The surface we are looking at belongs to a phosphoglycolate phosphatase from Verrucomicrobiota. It is a patch of short helical stretches and the loops beside them, where charged side chains surround glycines, proline and other nonpolar residues. A minibinder of 77 residues covers it, chiefly with its first and third helices.

Here is the target: MTTSSPWRNSWCGNVDGSNPTPQARVSSPAAAVSVRLVLFDIDGTLVSTGGAGMKAFGGAFEAAFGIADATAKIKFAGRTDYSVFRELCEQNGVGHTPENRESFFNHYLRLVDSHLDTNEGGPFPGVVRLLDGLAALPDAPALGLLTGNIRDGARCKLGAYGLWDRFALGGFADDNEDRNLIAVAAAAKGGEYLERKLAGPEIVVIGDTPRDVACGKHIGARTLAVATGGATLEALRACEPDWAVADLTHLTAAEVRGGLFRA

And here is the starting binder: MPVLRQPFSYRELRRAYLALREARRRGRPPPPEVSSPLAELIYEFFRELLADNPDLSPEERVLAFVRYWRRLRRRAR

This is the structural model for those sequences.
């Protein structure tokens, strides 16, 4: 099977402003594109943790540095763990050093695990069915994570709901504090896992925030936005994802595999 | 009713559900870490799930039980 890489600008229409008709998407019949990698965000997309991560962040900052209620005005949606930690350090006069980061995240991991035992939470509607459906497809796509969580935090959260082992790879906050660069890392790990170079349209990024749509676009992936994380469908559609739905009950594994976005 | 006042997490309910399913599959009694009232609710759910949702995957069955538990708990408040 010969693969043509849509990463090449000459294939998908040129970035040169002289291209007379920019291509919005490929509309060829079934042989044109098949999704090989599906990347999921965690919080607001796969699971709700009932605020366990937010509580753990606040508790860890207090445990490490003696400063209570430091996270009271922080908006976590779409943020990466390292970017939130940097902001907290800046706002509270704490040095942003490797030693302080290690101390903070050691407390964070213990506390997030504890809060997962006491808070209500669970997979969103359609999540378990979609993951099962994707895994059951012939020549199934690889399932991976694209998250602002550090890896061990992602394992705690998904492990609490029996979902950690569903994913073969991931991009995590450990890779970078910039979500776009986490997306690049996740795509590269997907190519390594599949032992082939992946074109952007062979990747679907599924997330619940404008930042998820943006990082998916950054790597040329197809983008599927879900309104389960607090952003409205209107706000998500304004980011121009390839598909926006209220939750994952509104689509099938075959539709995700095909990259099809008809309602 | 007293068991419905206990604030079990998803992880605790999942662990109890899977332990009872495994014990039942092997013809073993409920493990001691699952209280008798919780075990009775899980067994009631096994009977109802088989009648209503025969094609659910294992993890979908766990999710269905957790939703059942949470519904009962809300009604008891």
């Amino acid at each position: 099977m010969t693969t043509s890489s849509p990463w090449r600008n000459s294939w998908c229409g040129n970035v040169d402003g002289s291209n007379p008709t920019p291509q919005a998407r490929v509309s060829s019949p079934a042989a044109a594109v098949s999704v090989r990698l599906v990347l999921f965000d965690i919080d607001g997309t796969l699971v709700s943790t009932g605020g366990a991560g937010m509580k753990a962040f606040g508790g860890a900052f207090e445990a490490a540095f003696g400063i209570a209620d430091a996270t009271a005005k922080i908006k976590f949606a779409g943020r990466t763990d390292y970017s939130v930690f940097r902001e907290l350090c800046e706002q509270n006069g704490v040095g942003h050093t490797p030693e302080n980061r290690e101390s903070f995240f050691n407390h964070y991991l213990r506390l997030v695990d504890s809060h997962l035992d006491t808070n209500e939470g669970g997979p969103f509607p359609g999540v378990v069915r979609l993951l099962d459906g994707l895994a059951a497809l012939p020549d199934a796509p690889a399932l991976g994570l694209l998250t602002g969580n550090i890896r061990d935090g992602a394992r705690c959260k998904l492990g609490a709901y029996g979902l950690w082992d569903r994913f073969a790879l991931g991009g995590f906050a450990d890779d970078n504090e910039d979500r776009n660069l986490i997306a690049v890392a996740a795509a590269a790990k997907g190519g390594e896992y599949l032992e082939r170079k992946l074109a952007g349209p062979e990747i679907v990024v599924i997330g619940d925030t404008p930042r998820d749509v943006a990082c998916g676009k950054h790597i040329g992936a197809r983008t599927l936005a879900v309104a389960t994380g607090g952003a409205t469908l209107e706000a998500l559609r304004a980011c121009e994802p390839d598909w926006a739905v209220a939750d994952l009950t509104h689509l099938t594994a075959a539709e995700v595999r095909g990259g099809l976005f008809r309602a | 009713m007293p068991v419905l006042r206990q604030p079990f997490s998803y992880r605790e309910l999942r662990r109890a559900y899977l332990a009872l399913r495994e014990a039942r599959r092997r013809g073993r009694p409920p493990p001691p870490e699952v209280s008798s009232p919780l075990a009775e609710l899980i067994y009631e759910f096994f009977r109802e799930l088989l009648a209503d949702n025969p094609d659910l995957s294992p993890e979908e069955r766990v999710l269905a039980f957790v939703r059942y538990w949470r519904r009962l708990r809300r009604r008891a408040r």

Every structure and every effect on binding that follows is computed, not measured. A script picks the changes, and each variant is built on and compared with the best design so far, which we will call the parent sequence.

We begin with R70K. In the binder's third helix, R70 makes a hydrogen bond to the backbone of G121, in a target loop. In silico, R70K should lower affinity for the target. The variant cannot be placed on the target with confidence, so we have no new contacts to inspect. Lysine keeps the positive charge, but it is shorter and lacks arginine's broad array of hydrogen-bond donors, which may be what this backbone site requires. We stay with the starting design.

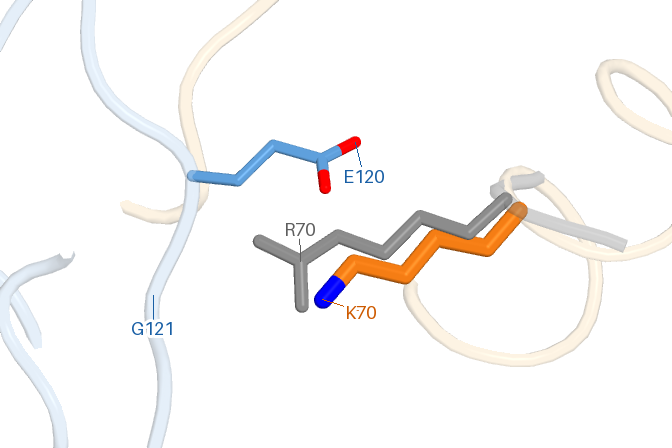
R70K is shown beside target E120 and G121, with the old side chain gray, the new one orange and the target's residues blue, as in all the close-ups. In every panel, a dashed line is a polar contact in that particular model; the text counts only contacts that most of the models share.

Now R11L, in the first helix. The binder's R11 forms salt bridges with target D113 and D117, hydrogen-bonds to the backbone of D113 and rests against A160. According to the prediction, the R11L variant binds the target worse than the parent sequence. No reliable bound arrangement emerges. Leucine might cover an alanine, but it offers two aspartates neither charge nor hydrogen bonds, and that is the likely cost. The change is dropped.

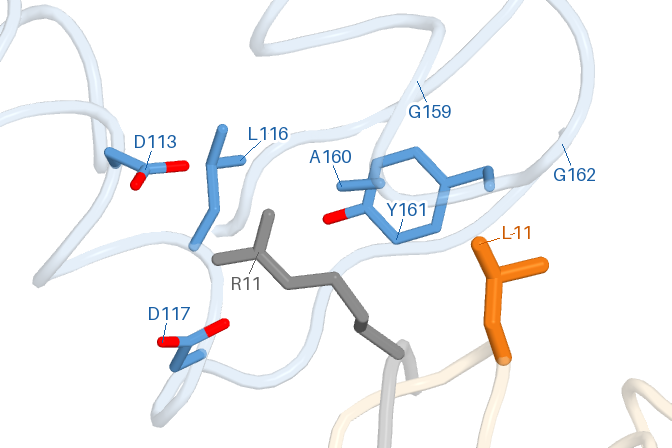
R11L is shown among target residues including D113, D117 and A160.

S57H takes us to the loop before the third helix, where the binder's S57 hydrogen-bonds to target D132. In the model, S57H renders the binder less sticky toward the target, and its position on the surface becomes uncertain. Histidine can donate a hydrogen bond too, but its ring is much bulkier and probably cannot put a donor where the small serine hydroxyl sits. We keep the serine.

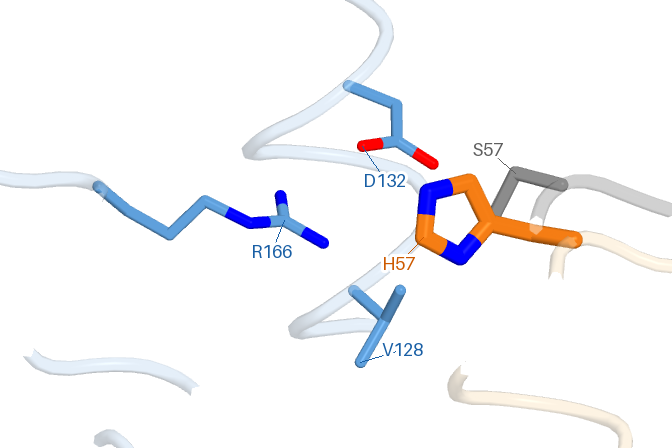
S57H is shown with target V128, D132 and R166.

Consider a pair, Y10V+R70K. In the first helix, the binder's Y10 lies against target G122, P123 and Y161, while R70 has its bond to the G121 backbone. The predicted affinity marks a decline from the parent sequence, with no trustworthy complex to examine. Valine would cover less of that patch than an aromatic ring does. However, R70K is already unfavorable alone, so we cannot say what Y10V contributes. Neither is retained.

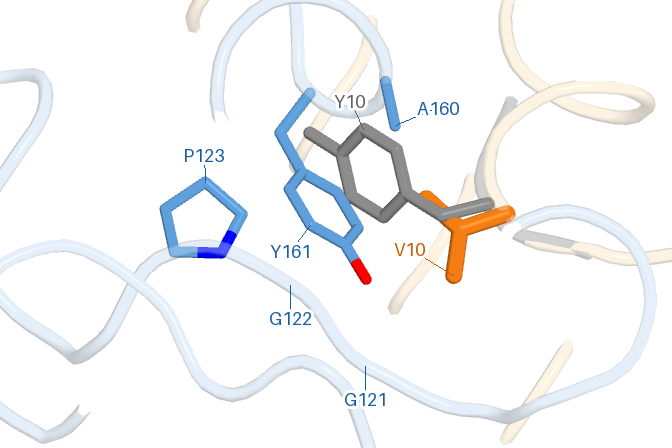
Y10V is shown near target G122, P123 and Y161, with the variant superimposed on the earlier design's pose.

P7K falls in the loop ahead of the first helix, where the binder's P7 has no lasting contact with the target. In the calculation, P7K seems to enhance affinity. The lysine makes no lasting contact either, and the binder's S9 actually loses a hydrogen bond to the backbone of target D117, so the contacts do not explain the gain. Removing a proline may free the loop, or positive charge may suit the acidic surface in that region, but both are guesses. P7K enters the parent sequence.

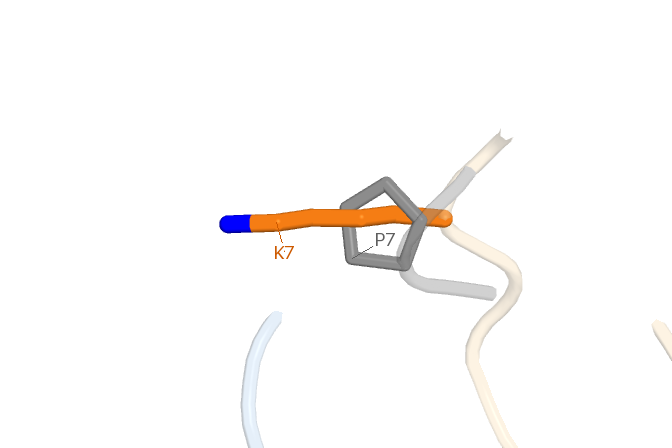
P7K is shown with no target residue near enough to draw.

Next is E59I, in the third helix, where the binder's E59 leans on target V128. Were the binder to take on E59I, the predicted result would be a large loss of binding. The model no longer settles on a convincing placement. Isoleucine looks like a natural partner for valine, but target R166 is also nearby, and I would infer that this spot is poorly served by a branched, purely nonpolar side chain. The parent sequence stands.

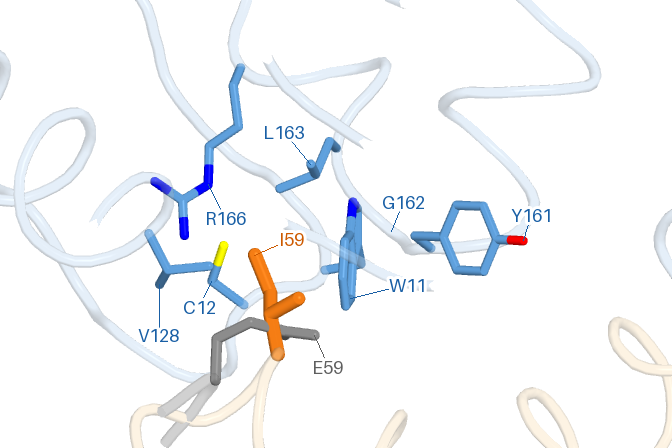
E59I is shown among target residues including V128, Y161 and R166.

E59D+E60D shortens two neighboring glutamates. The binder's E59 touches target V128, while E60 lies against V128 and R129, forms a salt bridge with R129 and sits close to the like charge of D132. In silico, the pair should lower affinity sharply. No dependable docking remains. Both charges survive, which points toward side-chain length: aspartate at 60, for instance, might fall short of R129. This variant cannot separate the two changes, and we set it aside.

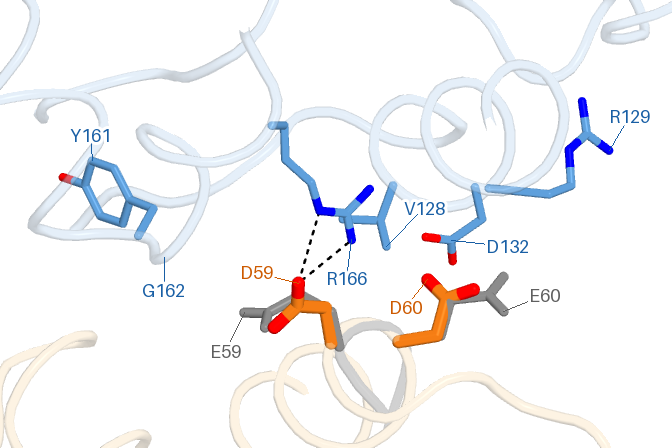
E59D and E60D are shown with target residues including V128, R129, D132 and R166.

R61Q changes the next residue along that helix, an arginine with no persistent target contact. According to the prediction, the R61Q variant binds the target better than the parent sequence. The glutamine also stays clear of the target. Elsewhere, the binder's R70 comes to rest against target E120, and E59 loses its close fit with V128. This suggests a small shift in how the helix sits, although the contacts give no direct reason for the gain. We carry R61Q forward with P7K.

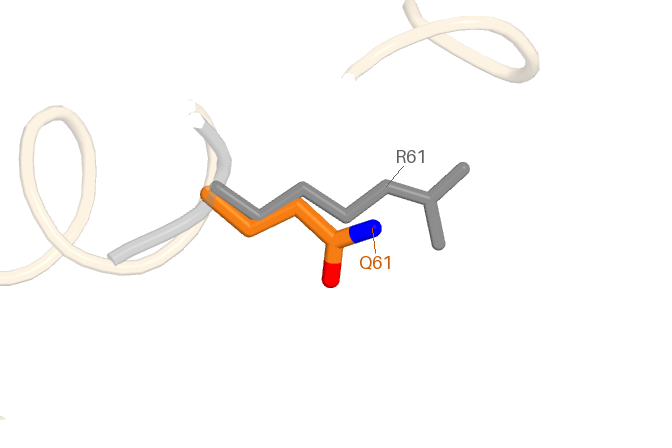
R61Q is shown without target residues, since none is close enough.

With L63Q we stay in the third helix, where the binder's L63 nestles against target P123. In the model, L63Q renders the binder about as sticky toward the target as before. The glutamine now hydrogen-bonds to the backbone of P123. Apparently a polar contact can stand in for the nonpolar one here, with little net profit. The parent sequence keeps its leucine.

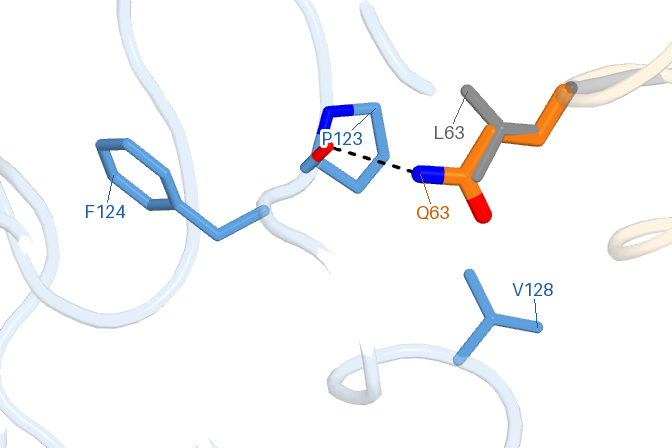
L63Q is shown beside target P123, F124 and V128.

S9G+R67N touches two separate regions of the binder. S9, in the loop before the first helix, sits against target D117, and R67, in the third helix, only grazes P123 and P125. For predicted affinity, this is a step down from the parent sequence. G9 just brushes D117, and N67 has no sustained contact. Both changes withdraw a little surface, and glycine may also loosen the loop, but we cannot apportion the loss. Both are discarded.

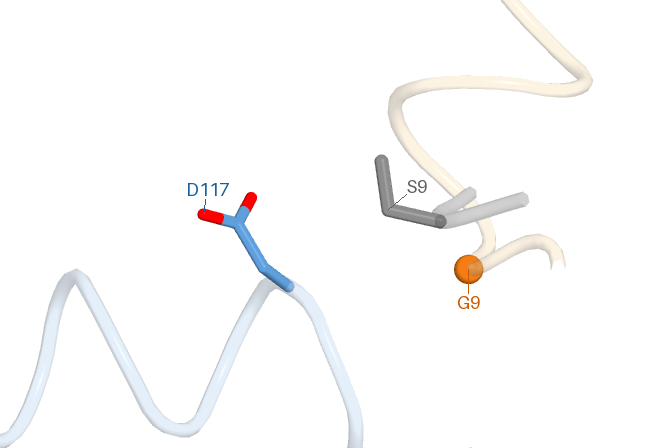
S9G is shown next to target D117.

Take L63V+R70K. The binder's L63 meets target P123, and R70 now both lies along E120 and bonds to the G121 backbone. In the calculation, the pair seems to diminish affinity greatly. V63 still meets P123, but K70 hardly reaches E120 or G121. In the first helix, R14 loses contact with target G162, while R11 gains packing against D117. Nearby, S9 regains its bond to the D117 backbone and touches T118. Those additions do not rescue the variant. The weakened hold at position 70 fits the earlier result for R70K alone, although the valine may share the cost. We keep neither change.

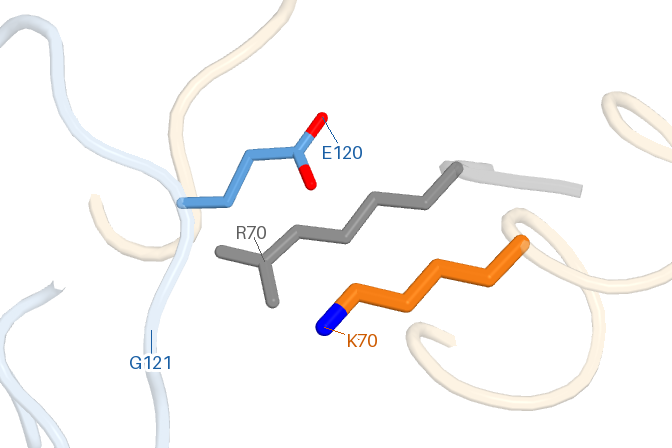
R70K in this variant is shown with target E120 and G121.

R11V returns us to the binder arginine that pairs with target D113 and D117, bonds to the D113 backbone and touches A160. Were the binder to adopt R11V, we would expect a large loss of binding. The bound position is again unresolved. Like leucine, valine leaves the aspartates without their partner, and it is also short and a poor helix former. Together, the two substitutions suggest that this site wants reach and positive charge. R11 stays.

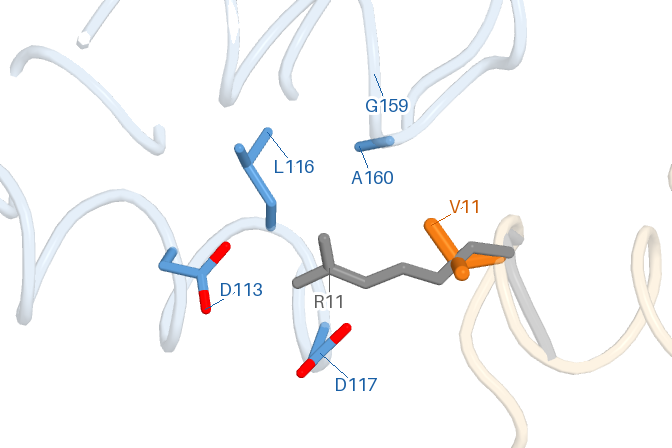
R11V is shown near target D113, D117 and A160, with the variant overlaid on the earlier design's pose.

One helical turn along comes R14K. The binder's R14 lies over G162, in a target loop. In silico, R14K should lower affinity by a wide margin, and the model finds no secure way to seat the variant. Charge alone is evidently not enough. Glycine leaves the backbone exposed, and arginine's flat guanidinium group may lie against it in a way that lysine's tip cannot. The change is not taken up.

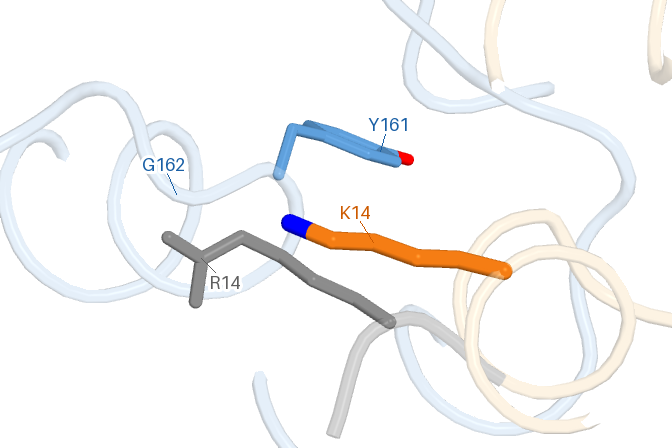
R14K is shown beside target Y161 and G162.

R14M+S57A alters both the binder's contact with target G162 and its hydrogen bond to D132. According to the prediction, this variant binds the target far worse than the parent sequence. Its placement is too uncertain for us to read contacts. Methionine is long but has no guanidinium, and alanine is small but has no hydroxyl. Either could matter, since other substitutions at each position are unfavorable alone. The parent sequence is unchanged.

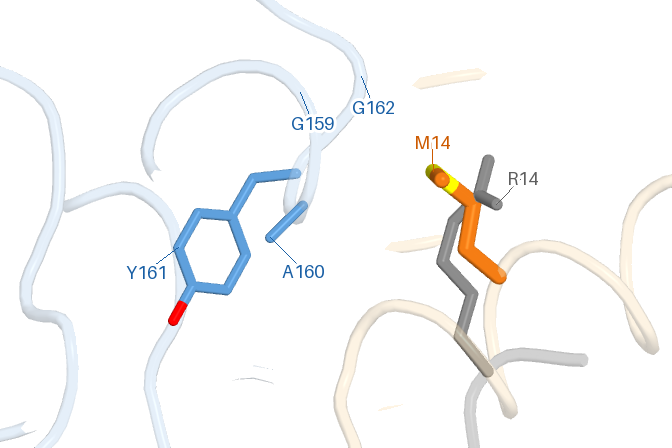
R14M is shown with target G159, A160, Y161 and G162.

Now L50A+E59D. The binder's L50, in the second helix, has no regular contact with the target, and E59 at this stage only skims V128, Y161, G162 and R166. In the model, the pair renders the binder stickier toward the target. A50 remains out of contact, D59 forms a salt bridge with target R166, and the binder's R11 gives up its bond to the D113 backbone.

The new salt bridge is a plausible reason, and a role for negative charge here would fit the poor showing of isoleucine. Still, no variant isolates E59D from L50A. Recall also that E59D appears in an unfavorable pair with E60D. That casts suspicion on E60D, although the parent sequence differs between the two comparisons. L50A and E59D are both carried forward.

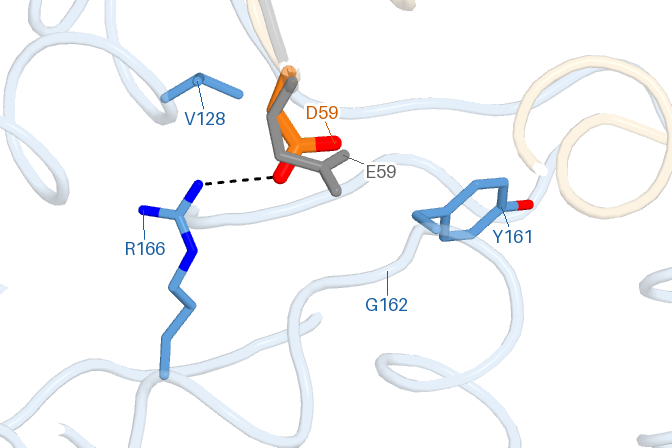
E59D is shown with target V128, Y161, G162 and R166.

On this new parent sequence, R14K is tried again, with the binder's R14 still lying over target G162. The computed affinity shows a steep decline. This time we can see the contact, and K14 scarcely touches G162. That supports the inference that arginine's length and shape matter here, so the arginine remains.

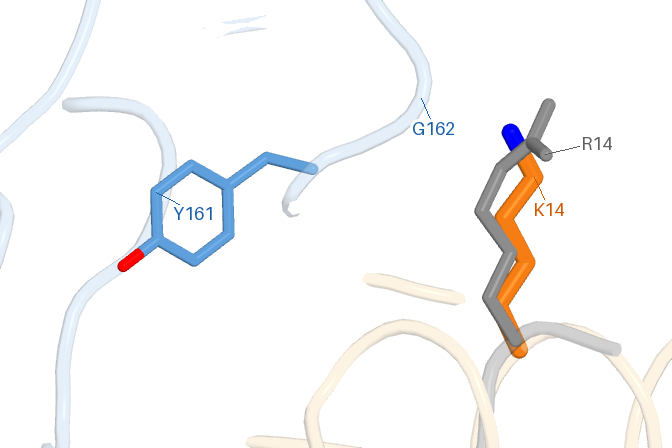
R14K on the updated parent sequence is shown with target Y161 and G162.

S36A lies in the binder's second helix, where the serine has no consistent target contact. In the calculation, S36A seems to leave affinity essentially intact. The alanine does not engage the target either, as we might expect for a modest swap away from the interface. It is not adopted.

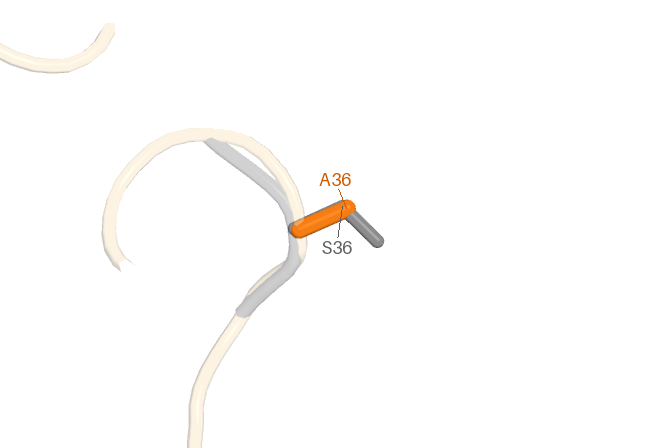
S36A is shown with no target residue within drawing distance.

The best design overall is therefore P7K+L50A+E59D+R61Q. It is predicted to bind far better than the starting design, and its interface is modelled with confidence.

Here is its sequence: MPVLRQKFSYRELRRAYLALREARRRGRPPPPEVSSPLAELIYEFFRELAADNPDLSPDEQVLAFVRYWRRLRRRAR

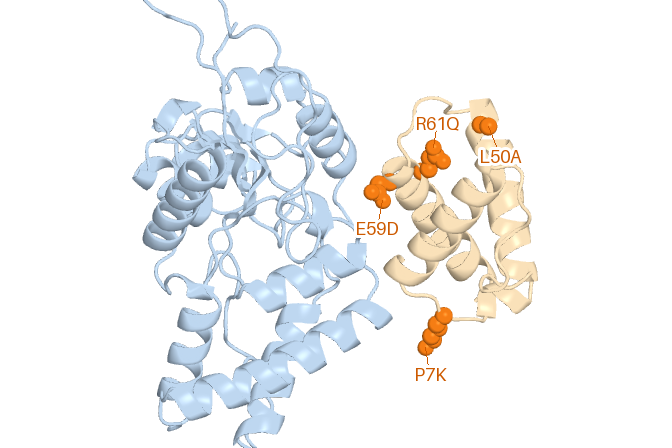
The whole final complex is shown with the target pale blue, the binder pale orange and the side chains that differ from the start as orange spheres.

So what does this target want from a binder? In the first helix, the predictions favor arginine at 11, to pair with target D113 and D117, and arginine at 14, to lie over G162. The binder's Y10 covers target G122, P123 and Y161, though it is never changed alone. At 57, a small hydroxyl side chain suits target D132.

In the third helix, the favored design has aspartate at 59 for target R166 and the longer glutamate at 60 for R129, with both preferences inferred from paired changes. Arginine at 70 holds target E120 and the G121 backbone, and the final model adds a salt bridge from binder R74 to E120. Position 63 accepts leucine or glutamine against target P123.

The predictions argue against nonpolar replacements at 11, isoleucine at 59, histidine at 57, shortening 59 and 60 together, and treating lysine as a substitute for arginine at 14 or 70. They favor preserving those anchors while exploring residues outside the direct contacts, where P7K and R61Q each improve computed binding without any steady contact with the target.